Mutating a nanobody against TolA

The target was the protein TolA from Xanthomonadaceae, or possibly one domain of it.

Target sequence: MTAAAATAQPTAGQGGTNTDLSAKYAAAIQQKVLAQWVRPPSVPPGQKCSINIRQLPGGTVMEAKVAPGCPYDEAGQRSIEAAVLSAQPLPYRGFESVFQRNLTFVFTPQD

Starting nanobody, numbered sequentially along the chain: QVQLVESGGGSVQAGGSLRLSCAASGVTISSYVVGWFRQAPGKQREFVAAIPPSGRTTYYADSVKGRFTITRDNAKNTMYLQMDSLKPEDTAVYYCNAWDYYSNDPDYDYWGQGTQVTVSS

The predicted pose of the binder on its target:
Amino acid sequence: MTAAAATAQPTAGQGGTNTDLSAKYAAAIQQKVLAQWVRPPSVPPGQKCSINIRQLPGGTVMEAKVAPGCPYDEAGQRSIEAAVLSAQPLPYRGFESVFQRNLTFVFTPQD
Amino acid sequence: QVQLVESGGGSVQAGGSLRLSCAASGVTISSYVVGWFRQAPGKQREFVAAIPPSGRTTYYADSVKGRFTITRDNAKNTMYLQMDSLKPEDTAVYYCNAWDYYSNDPDYDYWGQGTQVTVSS
């Protein structure tokens, strides 16, 4: 993982069970979004921020909006929204059965 | 109870136009994302176009961009797909779809029965 690692977590409807494909889906989203994230110096390690993503089948993002309670400043919040938008189309091919129209993606910067 | 009913399908020569309609009843679609999907024989259903509740931004698959136009008329609880410059590759059953912008609950994800579009070369 890079020093700016973040995790993606599906909405509560995912089940949180032993399905391998759901885990691969979350990892693929995480990898693509993190590749686009330009982390501002103001975002400290260990601080979590959730972003709500609304997407179309095929991975086009309609909306990426920081959830209430995010501890990041304005620059931090804009950077994670931009990372999600720049990562579109989000992974879709091969993940159709675990696809979610509404996602929550949790940024957890490491180091 | 909730129904989405497509109309306007049919047969047309390549280069022609068709306009599909999708009328909703039993639900008010003004807060929904509404869209069109299509399925050709032997293929998986694919996204064609969508218009969210705001109506400010429309979304299209690359294969139809510039040729198809999605609109909605919330007063008539109806959405439309104008299909211009039709190609044989557009031959498919077209389904309208409405889903709640704010929910993953499948009880708020509605599909029509489909309307056939056939484009002859």

Every structure and outcome here came from computational prediction, and no affinity was measured.

Trial 1. The V33E/W99E variant of the binder was predicted to engage the target much less strongly than the parent sequence, here the starting design. Binder Val33 in CDR1 had rested against target Met62, and Trp99 in CDR3 against target Leu56 and Arg101. The variant could not be placed reliably and was dropped. Putting two negative charges beside a largely hydrophobic patch was probably costly, even with an arginine nearby.

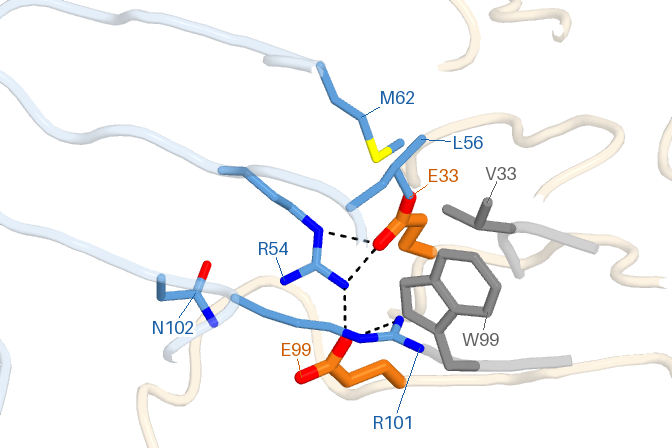
Binder mutations W99E and V33E, with old side chains in gray, new ones in orange, and target Arg54, Leu56, Met62, Arg101 and Asn102 in blue. The close-ups each come from a single predicted structure, whose polar contacts are dashed; the text goes by what most predictions agree on, which may be fewer bonds.

Trial 2. In predicted binding, the P52R/Y101K variant was impaired. Binder Pro52 in CDR2 had only grazed target Met62, but Tyr101 in CDR3 had lain against target Arg54, bonded to it through the backbone, and hydrogen-bonded to target Glu63. No dependable pose emerged, so repulsion between the new positive charges and Arg54 was only a possible explanation. Neither mutation was kept.

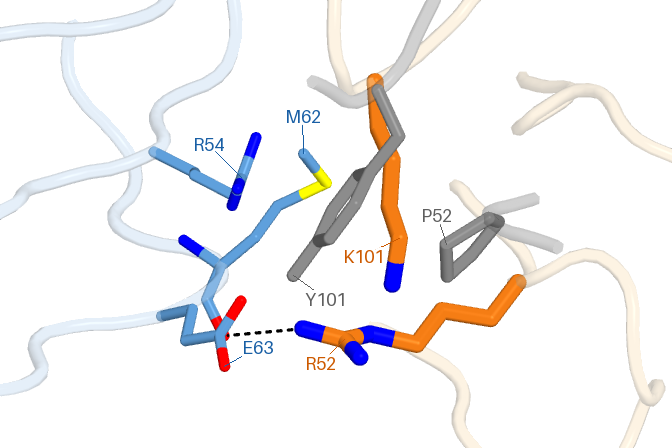
Binder mutations Y101K and P52R, with target Arg54, Met62 and Glu63.

Trial 3. The binder with S31T, Y32L and Y108S was a comparable hit to the parent sequence in the predictions. Positions 31 and 32 in CDR1 and 108 in CDR3 made no consistent contact with TolA before or after, which fitted the lack of change. The starting design remained the parent sequence.

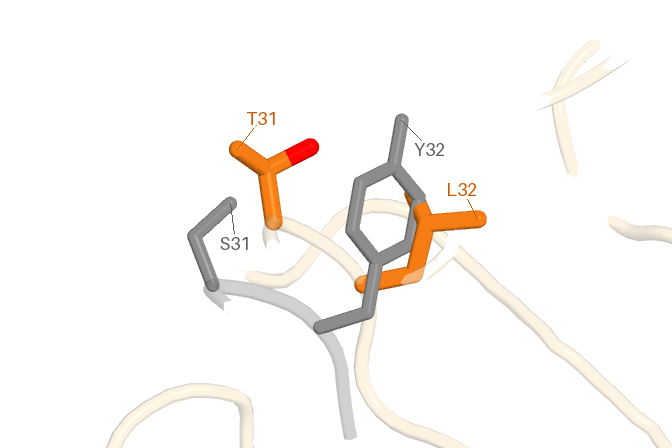
Binder mutations S31T and Y32L, with no target residue near enough to draw.

Trial 4. With P52S and Y101E, predicted affinity held. Binder Ser52 gave up the proline's faint contact with target Met62. Binder Glu101 lost the tyrosine's hydrogen bond to target Glu63, but it stayed against target Arg54, formed a salt bridge with it, and made its backbone hydrogen bond to target Asn102 instead. The charge pairing may have offset the losses. With no net gain, the mutations were left behind.

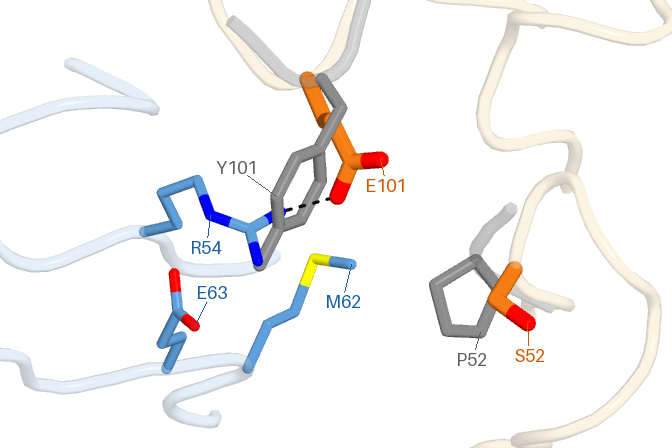
Binder mutations Y101E and P52S, with target Arg54, Met62 and Glu63.

Trial 5. The prediction suggested that the Y59I/W99G variant might well bind more tightly than the parent sequence. In CDR2, binder Ile59 kept the tyrosine's contacts with target Leu56 and Met62 but not Thr60. Binder Gly99 only brushed target Arg101, where tryptophan had pressed against both it and Leu56. The pose shifted, bringing binder Phe47 onto target Thr60, binder Pro52 onto target Met62, and binder Trp111 onto target Pro57. Removing bulk may have let the nanobody settle more snugly, though neither mutation was tested alone. This variant became the parent sequence.

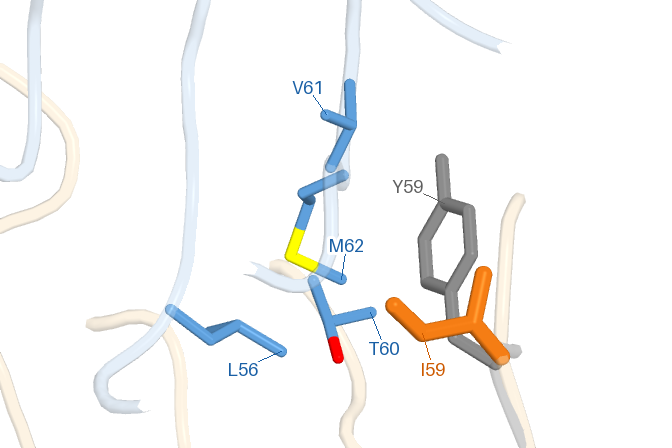
Binder mutation Y59I, with the old binder superimposed on the new pose beside target Leu56, Thr60, Val61 and Met62.

Trial 6. The T57K/I59Y/Y101L variant was predicted to engage the target less strongly than the parent sequence did. In CDR2, binder Lys57 lost the threonine's light touch on target Met62, while Tyr59 lay against that methionine and hydrogen-bonded to its backbone. Binder Leu101 merely skimmed the surface, without the tyrosine's backbone bonds to target Arg54 and Asn102. Binder Pro52 also lost its packing against Met62, and binder Ser103 its backbone bond to Asn102. A loosened CDR3 plausibly outweighed the new bond, and the variant was set aside.

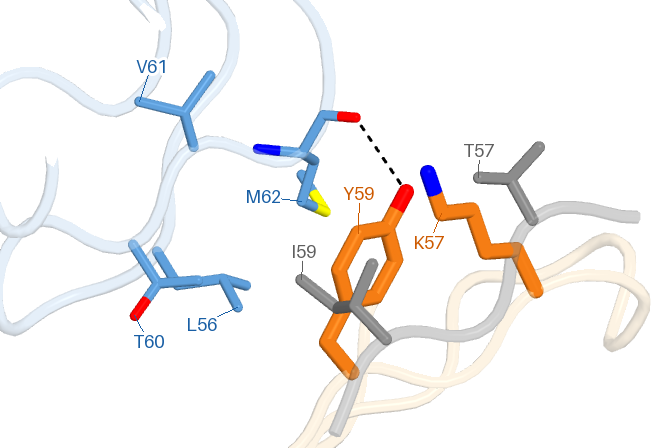
Binder mutations I59Y and T57K, with target Leu56, Thr60, Val61 and Met62.

Trial 7. In modelled binding, the P52L/I59Y/Y101I variant was severely impaired. Binder Pro52 and Ile59 had both leaned on target Met62, while binder Tyr101 had sat against target Arg54 and made backbone bonds to it and to Asn102. The variant had no trustworthy pose, so its contacts could not show which mutation mattered. The parent sequence stayed.

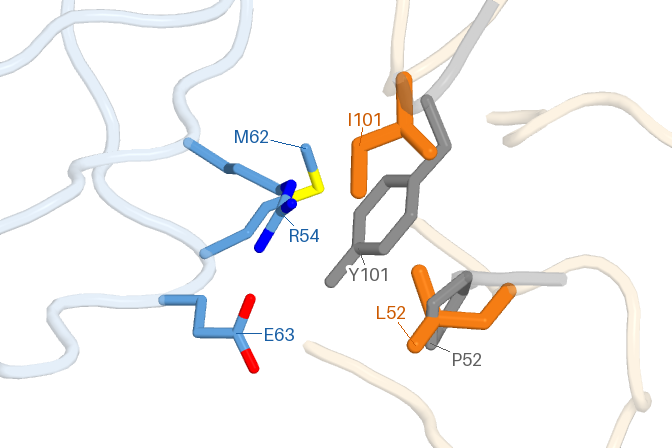
Binder mutations Y101I and P52L, with target Arg54, Met62 and Glu63.

Trial 8. The binder with D100Q, Y101E and N104H, all in CDR3, was a weaker predicted hit than the parent sequence. Position 100 stayed peripheral. Binder Glu101 again formed a salt bridge with target Arg54, but lacked the tyrosine's backbone bonds. Binder Asn104 had hydrogen-bonded to target Thr11 and Gln100 and to the backbone of Arg101 and Asn102, whereas His104 simply rested against target Phe99, Gln100 and Arg101. Binder Ser103 lost its backbone bond to Asn102 as well. The thinner hydrogen-bond network was a likely cause, and the mutations were discarded.

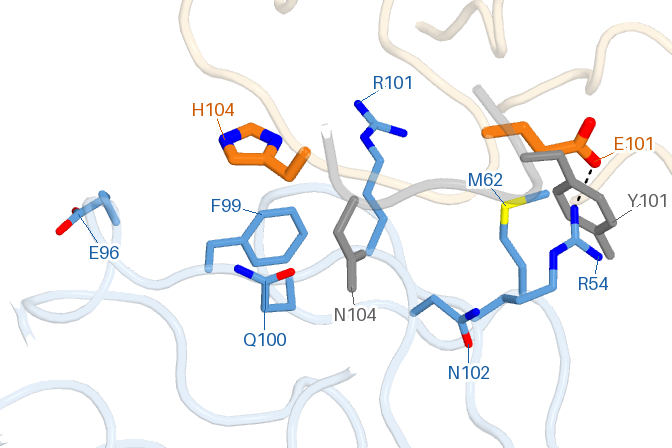
Binder mutations N104H and Y101E, with target residues including Arg54, Phe99, Gln100, Arg101 and Asn102.

Trial 9. As a result of S31T and Y32L, predicted affinity increased. Neither CDR1 position held a lasting contact with TolA before or after, so the contacts did not explain the gain. The same pair had brought no benefit in trial 3, where it came with Y108S on an earlier parent sequence. This time both mutations were carried forward.

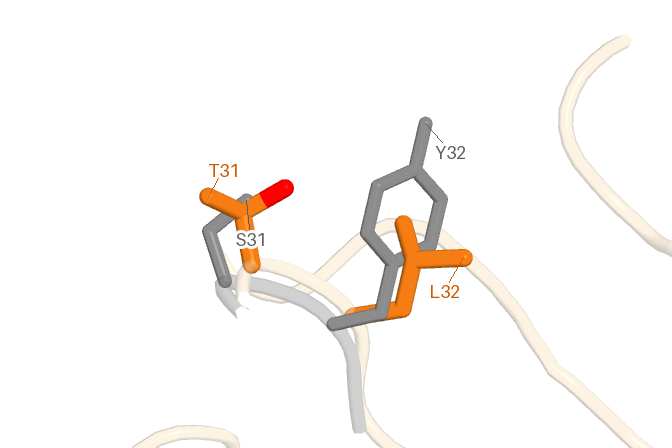
Binder mutations S31T and Y32L, with no target residue within drawing range.

Trial 10. Going by the prediction, the G99W/D109F variant might well bind far less tightly than the parent sequence. Binder Gly99 had scarcely met target Arg101, while Asp109 in CDR3 had formed a salt bridge with it. Phenylalanine could not supply that charge, and tryptophan restored bulk removed in trial 5. Either could have hurt, but no reliable pose was available to tell. Both were dropped.

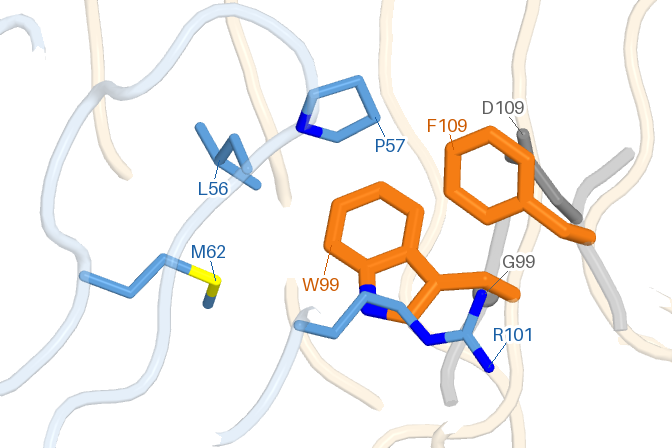
Binder mutations G99W and D109F, with target Leu56, Pro57, Met62 and Arg101.

Trial 11. The V34L/P52S/I59R variant was predicted to engage the target more strongly than the parent sequence did. Binder position 34 in CDR1 stayed out of regular contact, and Ser52 touched target Met62 more lightly than proline had. Binder Arg59 kept the isoleucine's packing against Met62 and added hydrogen bonds to the backbone of target Val61 and Met62. Arginine can lay its long stem on a hydrophobic group while its tip donates bonds to backbone carbonyls, making it a plausible contributor, though it was not isolated. All three mutations entered the parent sequence.

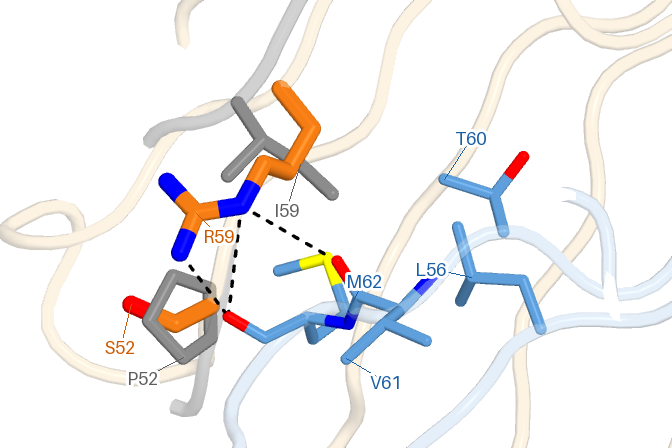
Binder mutations I59R and P52S, with target Leu56, Thr60, Val61 and Met62.

Trial 12. In computed binding, the V33I/D100Q variant was impaired. Binder Ile33 met target Leu56 and Met62 just as valine had, and position 100 stayed at the fringe near target Arg101. Elsewhere, binder Tyr101 lost its packing against Met62. The larger isoleucine may have disturbed a close fit, but the contacts offered little more. The variant was not kept.

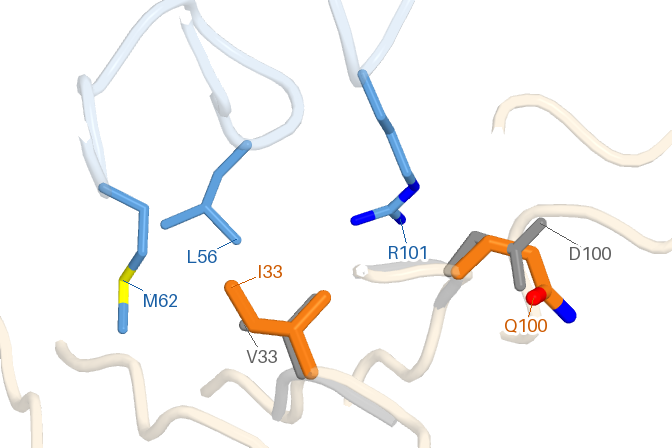
Binder mutations V33I and D100Q, with target Leu56, Met62 and Arg101.

Trial 13. The binder with G99A and D109G was a far weaker predicted hit than the parent sequence. Binder Ala99 gained packing against target Arg101, as did binder Arg59 against target Thr60. However, the salt bridge from binder Asp109 to Arg101 disappeared, along with a hydrogen bond from binder Asn97 to the same arginine. Extra packing apparently could not replace those polar partners, and the parent sequence stood.

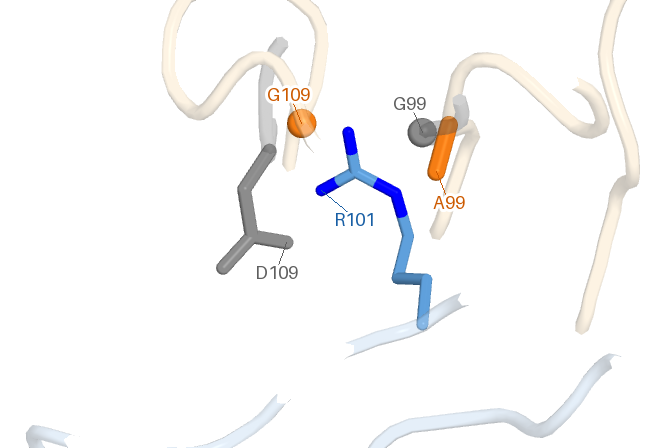
Binder mutations G99A and D109G, with target Arg101.

Trial 14. As a result of R59Y, Y101R and S103G, predicted affinity fell sharply. Binder Arg59 had bonded to the backbone of target Val61 and Met62, Tyr101 had contacted target Arg54, Met62, Glu63 and Asn102, and Ser103 had made a backbone bond to target Asn102. The variant's placement was too uncertain to interpret. A positive charge near Arg54, a floppier CDR3 and the loss of Arg59 were all possible causes. None of the mutations was retained.

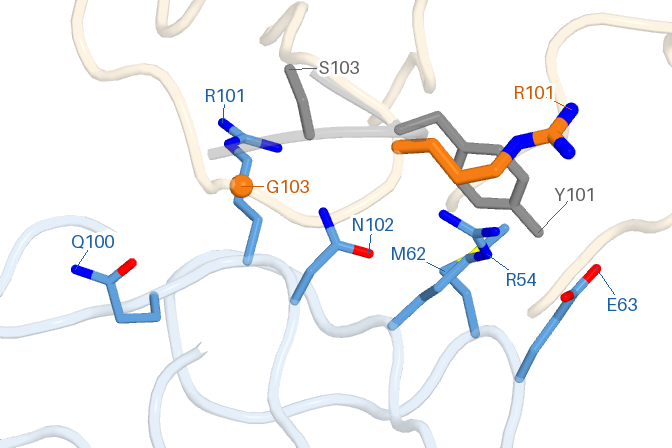
Binder mutations Y101R and S103G, with the variant overlaid on the earlier design's pose near target Arg54, Met62, Glu63 and Asn102.

Trial 15. The modelling indicated that the Y108V/D109F variant might well bind much less tightly than the parent sequence. Binder Tyr108 had only glanced off target Arg101, and valine lost even that. Binder Phe109 settled against target Pro57 and Arg101 but could not reproduce the aspartate's salt bridge. As in trial 13, the missing charge seemed the likeliest cause, and the variant was dropped.

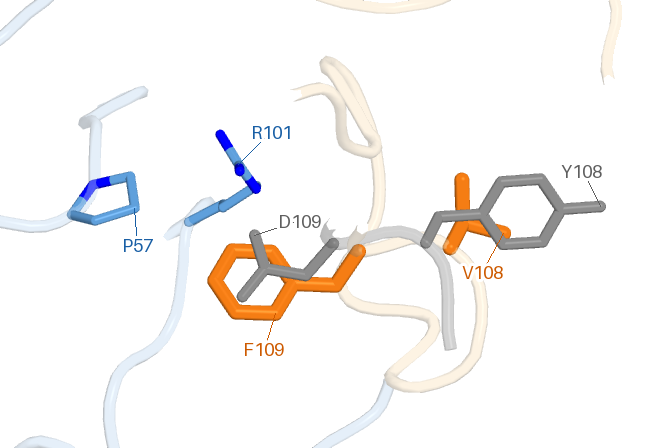
Binder mutations D109F and Y108V, with target Pro57 and Arg101.

Trial 16. The R59Y/Y101K variant was predicted to engage the target far less strongly than the parent sequence did. Binder Tyr59 kept the packing and backbone bond at target Met62 but lost the bond to Val61. Binder Lys101 still lay against target Arg54 and bonded to Asn102, but lost the backbone bond to Arg54 and the contacts with target Met62 and Glu63. Although binder Tyr102 gained contact with Arg54, binder Val33 and Ala50 lost packing against target Leu56 and Met62 respectively, and binder Ser103 lost its bond to Asn102. The disruption appeared to spread across the interface, and the parent sequence was retained.

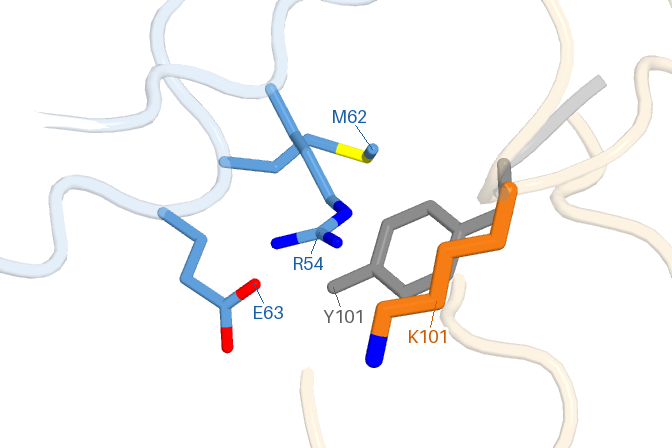
Binder mutation Y101K, with target Arg54, Met62 and Glu63.

The best design came from trial 11 and was predicted to bind far better than the start. It carried S31T, Y32L, V34L, P52S, Y59R (by way of isoleucine) and W99G.

Final sequence: QVQLVESGGGSVQAGGSLRLSCAASGVTISTLVLGWFRQAPGKQREFVAAISPSGRTTRYADSVKGRFTITRDNAKNTMYLQMDSLKPEDTAVYYCNAGDYYSNDPDYDYWGQGTQVTVSS

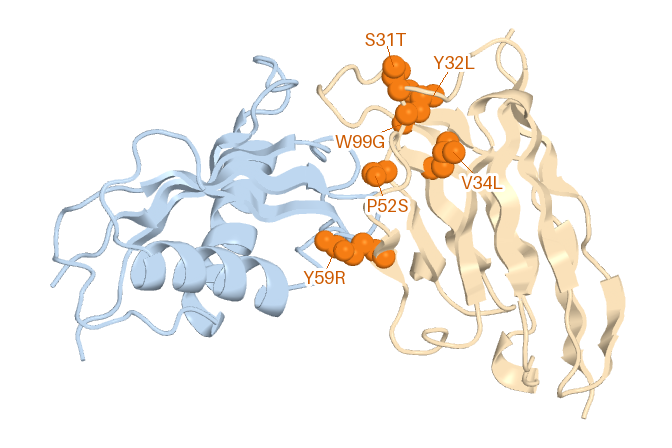
The whole final complex, with the target in pale blue, the binder in pale orange, and side chains that differ from the start as orange spheres.

The predictions favored a binder that covered target Leu56, Pro57 and Met62 with mostly hydrophobic side chains: compact Val33 and Ala50, and the framework aromatics Phe37, Phe47 and Trp111. Beside that patch, they favored arginine at binder position 59, which combined packing with bonds to the target backbone, and glycine at 99, which probably left room for a closer fit. They also favored Thr31 and Leu32 as a pair, for reasons the contacts did not reveal.

In CDR3, the predictions favored a negative charge at binder position 109 to meet target Arg101, supported by binder Asn97. They favored keeping tyrosine at binder position 101, spanning target Arg54, Met62 and Glu63, although glutamate was tolerated in one setting. Small polar residues at binder positions 103 and 104 maintained hydrogen bonds around target Asn102.

The clearest thing to avoid was losing binder Asp109, since every variant without it was predicted to be far worse. Variants also fared worse with a positive or aliphatic side chain at binder position 101, with tyrosine restored at 59, or with acids at both 33 and 99. Because these mutations always came in combination, each preference for a single position remained an inference.